Engineer: How does a small helical binder cover a hydrophobic patch while accommodating the charged side chains and exposed loop backbone around it? That is the problem posed by this site on a bacterial Fe-S cluster protector protein.

The target sequence is: MDQIQCKKCGQMSQPCQGVAYGGKLGEEIKTSICNTCWGEWMSQSVKIINELRLNLRDAYSREMLVKTMKEFLNLQTP

The starting minibinder, 77 residues long, is: SLSEKEFERLFKILHDEVVRLQPELAPYVESPLGREYGRVLAAQLAAVIKDPKKADEVITKFHVQLAIMLKSAEKNN

This is the structural model for those sequences.
């Protein structure tokens, strides 16, 4: 895959490598988010988990993380 | 850059830690897509394996990705 226009940074860049999502969210990330911005989200997510003391075993914490991801990456899918 | 033997060793570290922390993620870790992402994170882990804080950050990135995969799969059911 050559390049996509990233919804986060707006630049034409390489798509994410190794994004392992199913469903509509996974397809949107693969076609809309460049590898650099996905890496930035991964780093930011670690900070969010630590600051808010999220427990990834908890469904509420996972839902909040997904909502925050969508806001960070400018993804508006329901 | 990683040999297959080095990948399998580093992937086992990633796998065992994530599954220990959240066992319901095992099918996602062991899936073809989970192994593909694991190969990327294993390369990162190799670069920082001797720094415990940075190694833990790589493991946490892997865990976060898999937890999001689980949530995405639950929504599609």
């Amino acid at each position: 895959m050559d390049q996509i226009q990233c919804k986060k940074c707006g630049q034409m860049s390489q798509p994410c490598q190794g994004v392992a999502y199913g469903g509509k969210l996974g397809e949107e990330i693969k076609t809309s988010i460049c590898n650099t911005c996905w890496g930035e989200w991964m780093s930011q997510s670690v900070k969010i988990i630590n600051e808010l003391r999220l427990n990834l075993r908890d469904a509420y914490s996972r839902e909040m993380l997904v909502k925050t991801m969508k806001e960070f990456l400018n993804l508006q899918t329901p | 850059s990683l040999s297959e033997k080095e990948f399998e060793r580093l992937f086992k570290i990633l796998h065992d830690e994530v599954v220990r922390l959240q066992p319901e993620l095992a099918p996602y870790v062991e899936s073809p897509l989970g192994r593909e992402y694991g190969r990327v994170l294993a390369a990162q882990l190799a670069a920082v394996i001797k720094d415990p804080k940075k190694a833990d950050e790589v493991i946490t990135k892997f865990h976060v990705q898999l937890a999001i995969m689980l949530k995405s799969a639950e929504k599609n059911n």

Analyst: Each step makes one substitution in the current lead, the best design so far, and is compared with it. All structures and binding outcomes here are predictions from modeled complexes, not measurements.

Engineer: What does E74H, in the binder's fourth helix, do?

Analyst: It ranks worse. The glutamate forms a salt bridge with target R62, whereas the histidine variant cannot be placed reliably on the target. Histidine is mostly neutral, so the loss of charge pairing is a plausible cause.

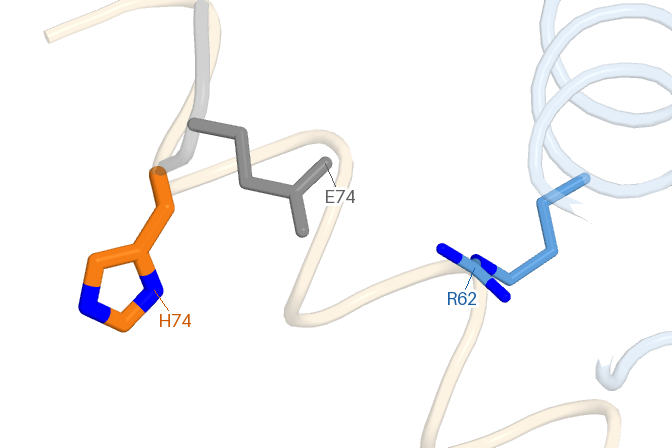
Binder substitution E74H beside target R62, with the old side chain gray, the new one orange and the target's residues blue. Only one of the repeated predictions is pictured each time, with dashes for its possible hydrogen bonds; a bond that most other predictions lack is treated as absent in the text.

Engineer: And I68G, on the same helix?

Analyst: Predicted binding is reduced. The isoleucine nestles among target Y21, L65 and V66, and with glycine no dependable binding arrangement emerges. Removing the side chain probably leaves that hydrophobic patch uncovered, and glycine may also loosen the helix.

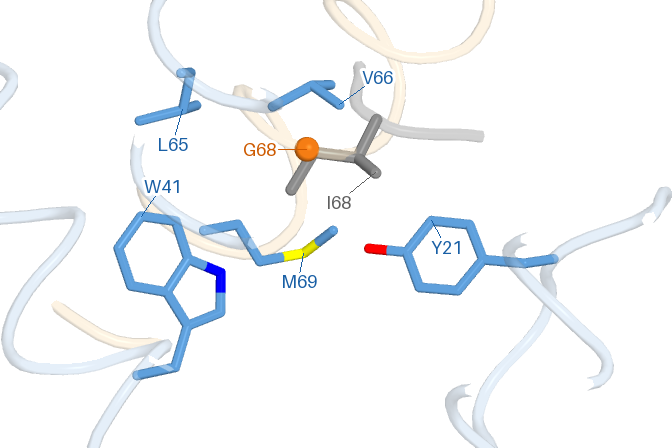
I68G laid onto the earlier design's pose, with target Y21, W41, L65, V66 and M69.

Engineer: How does I68W compare with the current lead?

Analyst: It comes out behind in the prediction. Isoleucine's fit against target Y21, L65 and V66 gives way to an uncertain placement. Tryptophan is hydrophobic too, but its broad, rigid ring may be the wrong shape for this space.

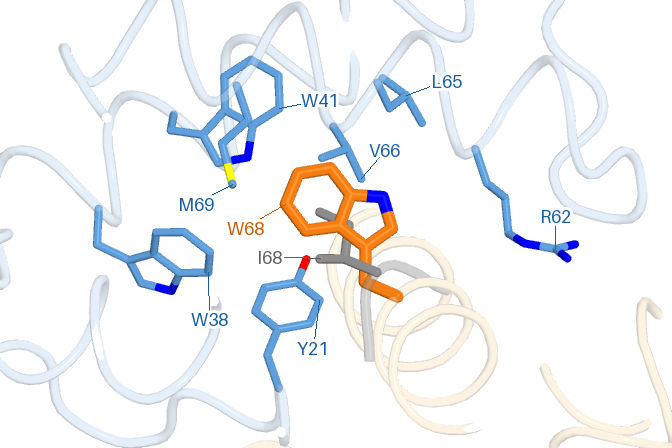
I68W among target Y21, W38, W41, R62, L65, V66 and M69.

Engineer: What about Q65M, a helical turn earlier?

Analyst: That ranks worse. The glutamine lies against target Y21 and W38, while the methionine variant has no trustworthy position. Methionine has similar reach but lacks the amide, which suggests that hydrogen bonding matters here.

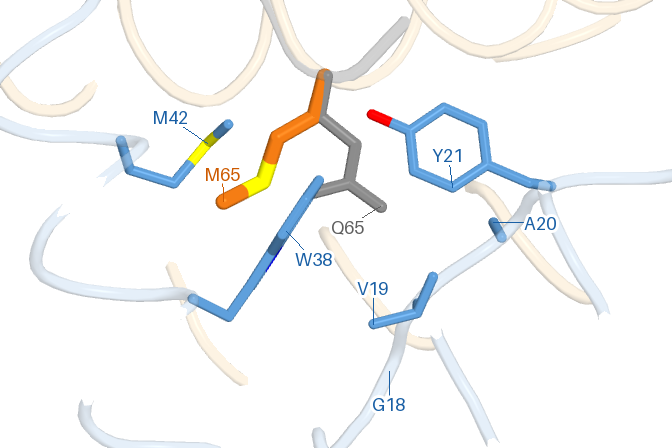
Q65M overlaid on the earlier design's pose, near target A20, Y21, W38 and M42.

Engineer: In the binder's third helix, what happens with L33A?

Analyst: Predicted binding is essentially unchanged. Leucine only grazes target A20, and alanine only grazes target V19, so there seems little to lose. Binder Y37 gains contact with target M42, and binder K71 with target R62, without shifting the ranking.

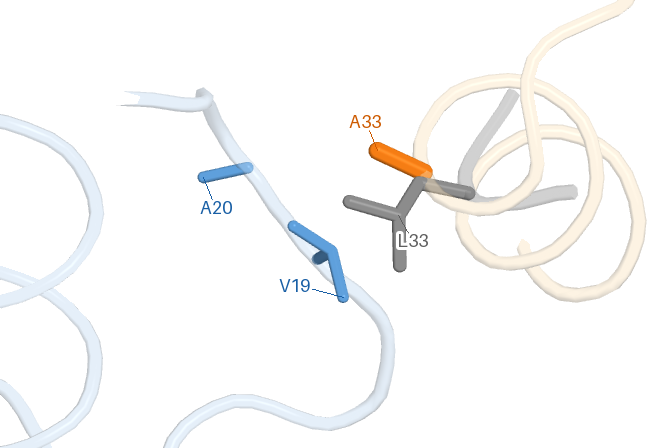
L33A beside target V19 and A20.

Engineer: And L33M?

Analyst: It ranks about the same. Methionine rests against target Y21, a fuller contact than leucine's brush with target A20. The contacts do not explain why this brings no benefit, and leucine stays.

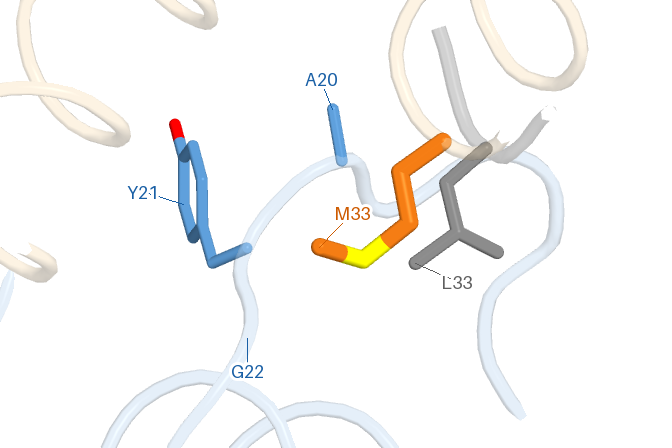
L33M beside target A20, Y21 and G22.

Engineer: Back on the fourth helix, how does Q65E fare?

Analyst: It falls behind in the prediction. Where glutamine meets target Y21 and W38, glutamate yields no reliable complex. Their shapes are nearly identical, but glutamate is charged and cannot donate a side-chain hydrogen bond. Either difference could be costly beside those aromatic rings.

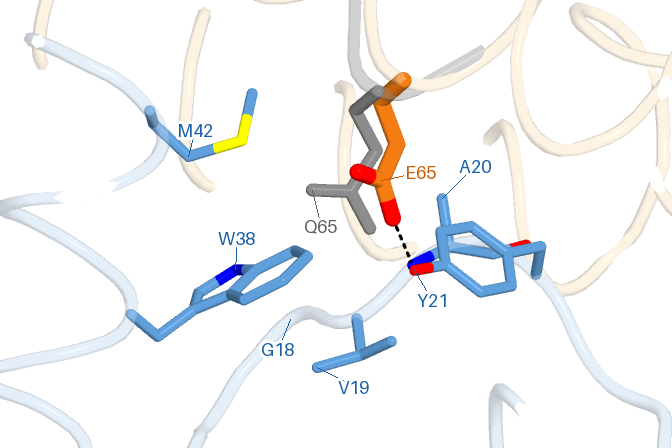
Q65E with target G18, V19, A20, Y21, W38 and M42.

Engineer: What does E74Q give?

Analyst: Reduced predicted binding. Glutamine keeps glutamate's size but cannot form its salt bridge with target R62, and the binder's placement becomes doubtful. Together with the histidine result, this points to a role for the negative charge in the starting design.

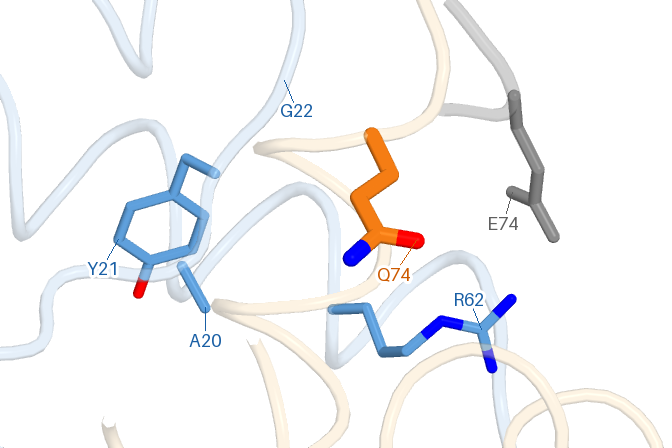
E74Q laid onto the earlier design's pose, with target A20, Y21, G22 and R62.

Engineer: How about I68P?

Analyst: The variant ranks worse. No credible arrangement replaces isoleucine's contacts with target Y21, L65 and V66. Proline has less reach and lacks the backbone NH that a helix uses for hydrogen bonding, so it may both uncover the patch and distort the main binding helix.

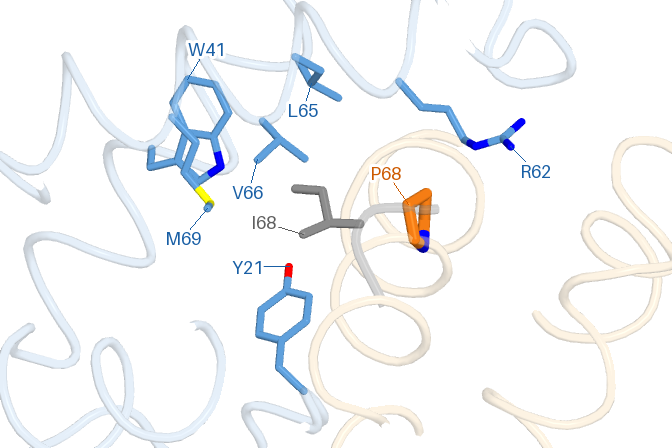
I68P overlaid on the earlier design's pose, near target Y21, L65, V66 and M69.

Engineer: And Q65V?

Analyst: Predicted binding is reduced, and the modeled complex is too uncertain to interpret. Short, branched valine may not reach target Y21 and W38 as glutamine does. Like methionine and glutamate, it also lacks a side-chain hydrogen bond donor, which could account for all three results.

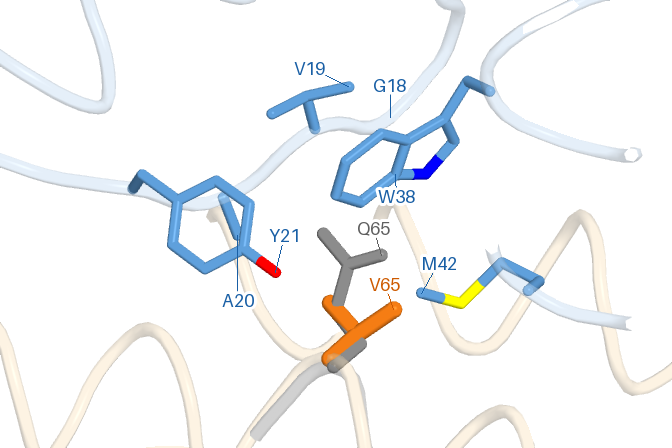
Q65V laid onto the earlier design's pose, near target A20, Y21, W38 and M42.

Engineer: What is the effect of K71Q, further along that helix?

Analyst: It comes out ahead in the prediction and becomes the current lead. Lysine lies against target E63 and V66, forming a salt bridge with E63. Glutamine gives up the bridge but keeps both contacts, and it also leans on target R62 and hydrogen bonds to it. A neutral amide probably suits a spot flanked by opposite charges better than lysine, which the arginine would repel.

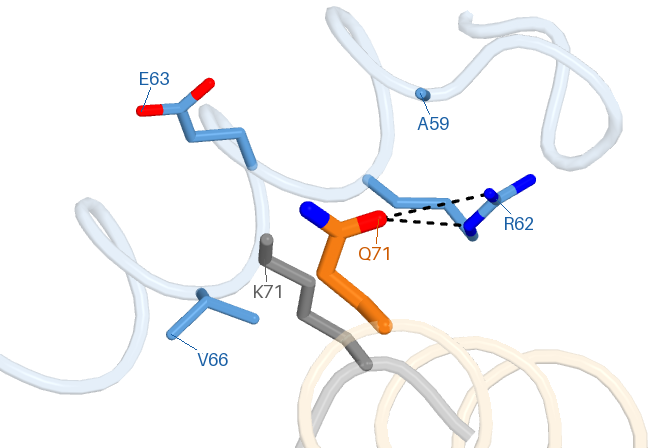
K71Q with target A59, R62, E63 and V66.

Engineer: With that carried forward, what does Q22S do in the loop after the binder's first helix?

Analyst: Predicted binding improves, so serine is kept. Glutamine hydrogen bonds to the backbone of target L56 and rests on target R57, while serine merely brushes R57. A backbone hydrogen bond from binder L21 to that arginine also disappears, but binder E24 gains a salt bridge with it, and binder Y37 meets target M42. The smaller residue may let the loop settle into a more favorable charge pairing.

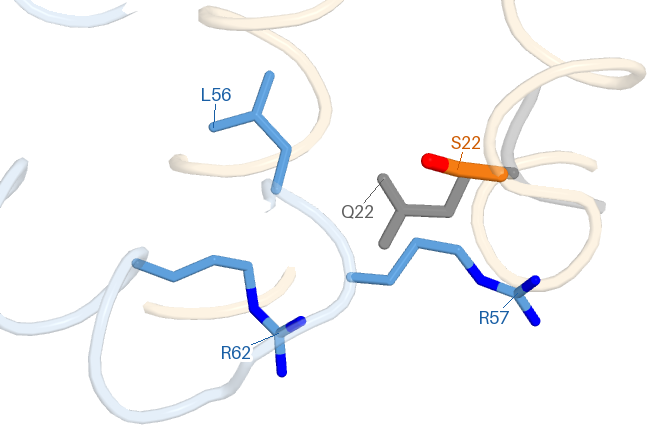
Q22S with target L56, R57 and R62.

Engineer: What about H63V, in the fourth helix?

Analyst: It ranks far worse. Both side chains contact target L56, so the visible differences lie elsewhere. Binder Q71 loses its hydrogen bond to target R62, and binder Y37 leaves target M42. Binder E24 gains a salt bridge with target R62, and binder V64 reaches target S45. Valine may shift the interface unfavorably, though its own contact does not explain so large a drop.

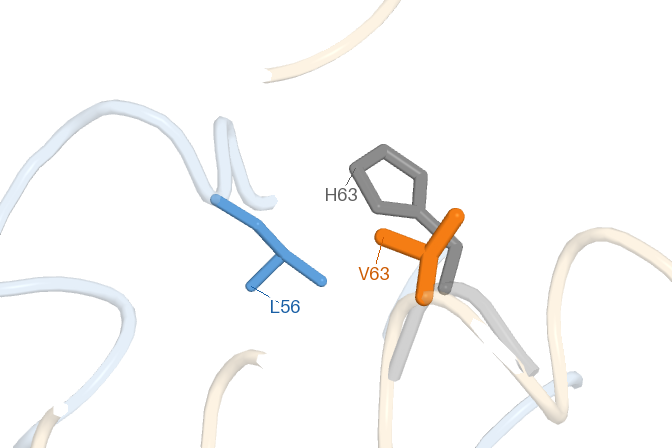
H63V beside target L56.

Engineer: How does L21R fare, in the first helix?

Analyst: It comes out level in the prediction, and leucine is retained. Either side chain makes only glancing contact with target R57, probably too little for the added positive charge to matter.

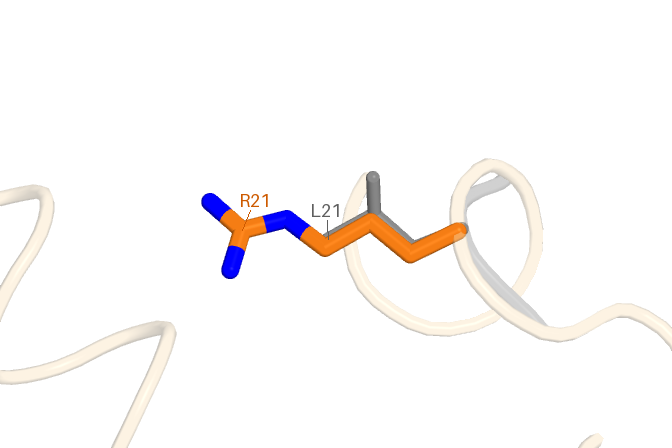
L21R, with no target residue close enough to be drawn.

Engineer: What happens with Q71K, restoring lysine in the current lead?

Analyst: Predicted binding is sharply reduced. Lysine still touches target E63 and V66, but loses glutamine's hydrogen bond and packing with target R62, and its earlier salt bridge does not return. This supports the idea that engaging the arginine is what makes glutamine useful.

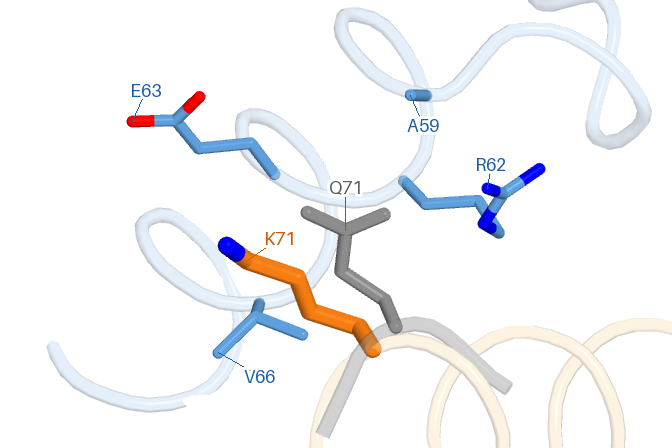
Q71K with target A59, R62, E63 and V66.

Engineer: And S22K, in the binder's loop?

Analyst: It comes out far behind in the prediction. Serine sits lightly against target R57, whereas the lysine variant finds no convincing placement. A long, positive side chain could crowd the loop and repel the arginine. Serine's advantage over both glutamine and lysine suggests that small size helps here.

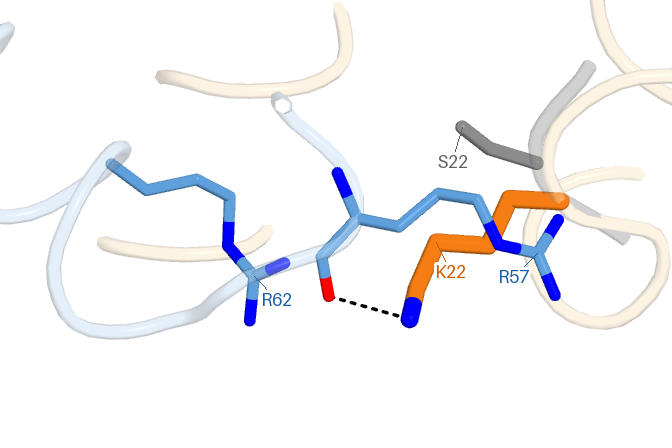
S22K near target R57 and R62.

Engineer: What does Y37A do, in the third helix?

Analyst: It ranks far better and becomes the current lead. Tyrosine contacts target G18, A20 and M42, while alanine keeps only A20. Binder V40 now settles against target Q17 and G18, and binder V64 against target S45, although binder Q65 loses a hydrogen bond to target Y21. The bulky ring may act as a spacer, so that removing it lets the helix approach the target's loop.

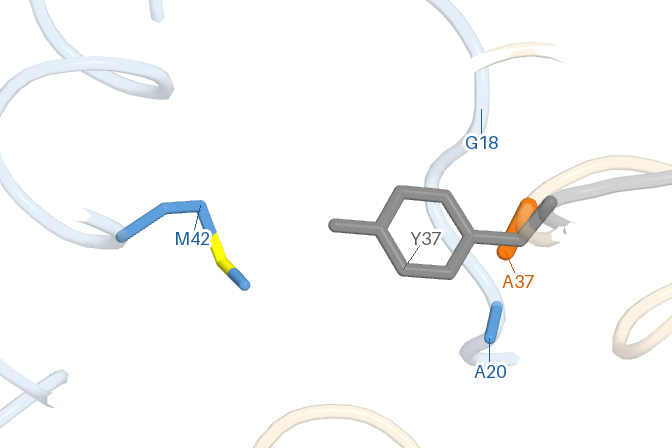
Y37A with target G18, A20 and M42.

Engineer: On that background, how does A67E fare in the fourth helix?

Analyst: Predicted binding is greatly reduced. Glutamate keeps alanine's contacts with target L56 and R62 and even adds a salt bridge to R62. Binder A37 also gains target G18, and binder Q65 gains target M42. However, binder V64, L70 and Q71 lose their packing against target S45, R62 and E63, respectively. Fitting a larger, charged group here probably costs more than the bridge returns.

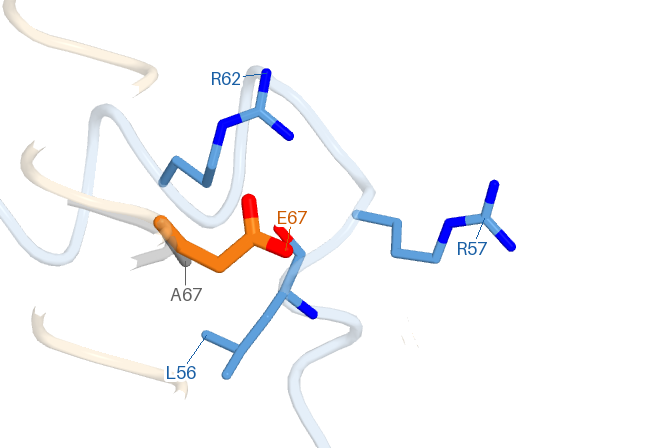
A67E with target L56, R57 and R62.

Engineer: And E57H, earlier in that helix?

Analyst: The ranking is about the same, so glutamate stays. Histidine lies against target V46, which glutamate scarcely reaches. The extra contact may be offset by binder V64 losing touch with target S45.

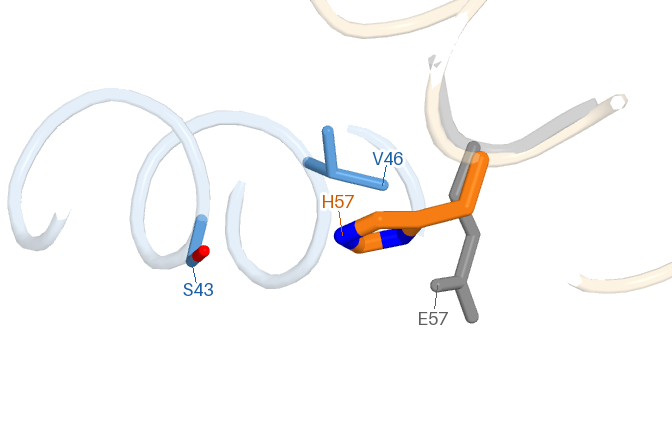
E57H beside target S43 and V46.

Engineer: Which design ranks best overall?

Analyst: The one carrying K71Q, Q22S and Y37A, which comes out far ahead of the start in the prediction and has a confidently modeled interface.

Its sequence is: SLSEKEFERLFKILHDEVVRLSPELAPYVESPLGREAGRVLAAQLAAVIKDPKKADEVITKFHVQLAIMLQSAEKNN

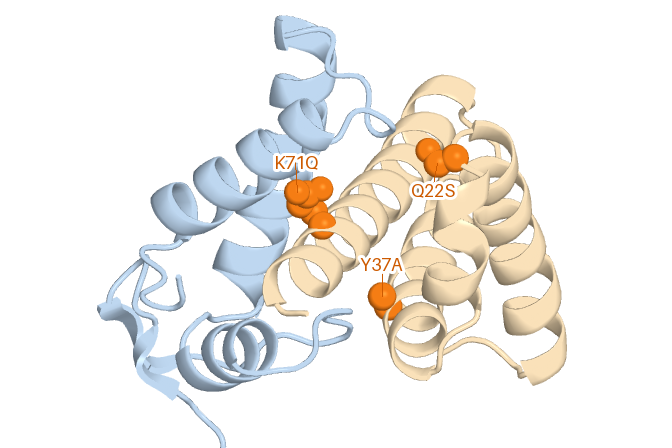
The whole final complex, with the target pale blue, the binder pale orange and the side chains that differ from the start as orange spheres.

Engineer: So what does this target want from a binder?

Analyst: The predictions favor an interface carried by the binder's fourth helix. At its center, I68 supplies a medium-sized hydrophobic side chain to target Y21, L65, V66 and M69. Binder T60, K61 and V64 together cover target M42, S45, V46 and I49, while the binder's own M69 lies against target A20 and Y21.

Around that center, they favor neutral amides at binder positions 65 and 71, which in the best design hydrogen bond to the backbone of target A20 and to target R62, respectively. Histidine is preferred at binder position 63 and compact alanine at 67, both against target L56. Small residues are also favored at binder positions 22 and 37, apparently because they let neighbors reach the target. Binder positions 21, 33 and 57 tolerate the substitutions tried.

On the binder, the predictions argue against glycine, proline or tryptophan at 68, methionine, glutamate or valine at 65, and valine at 63. They favor keeping E74, though that evidence comes from the starting design, and its salt bridge is not among the final contacts. Near the target's arginines, they disfavor lysine at binder positions 22 and 71, and also glutamate at 67, where a new salt bridge comes with a loss of surrounding packing.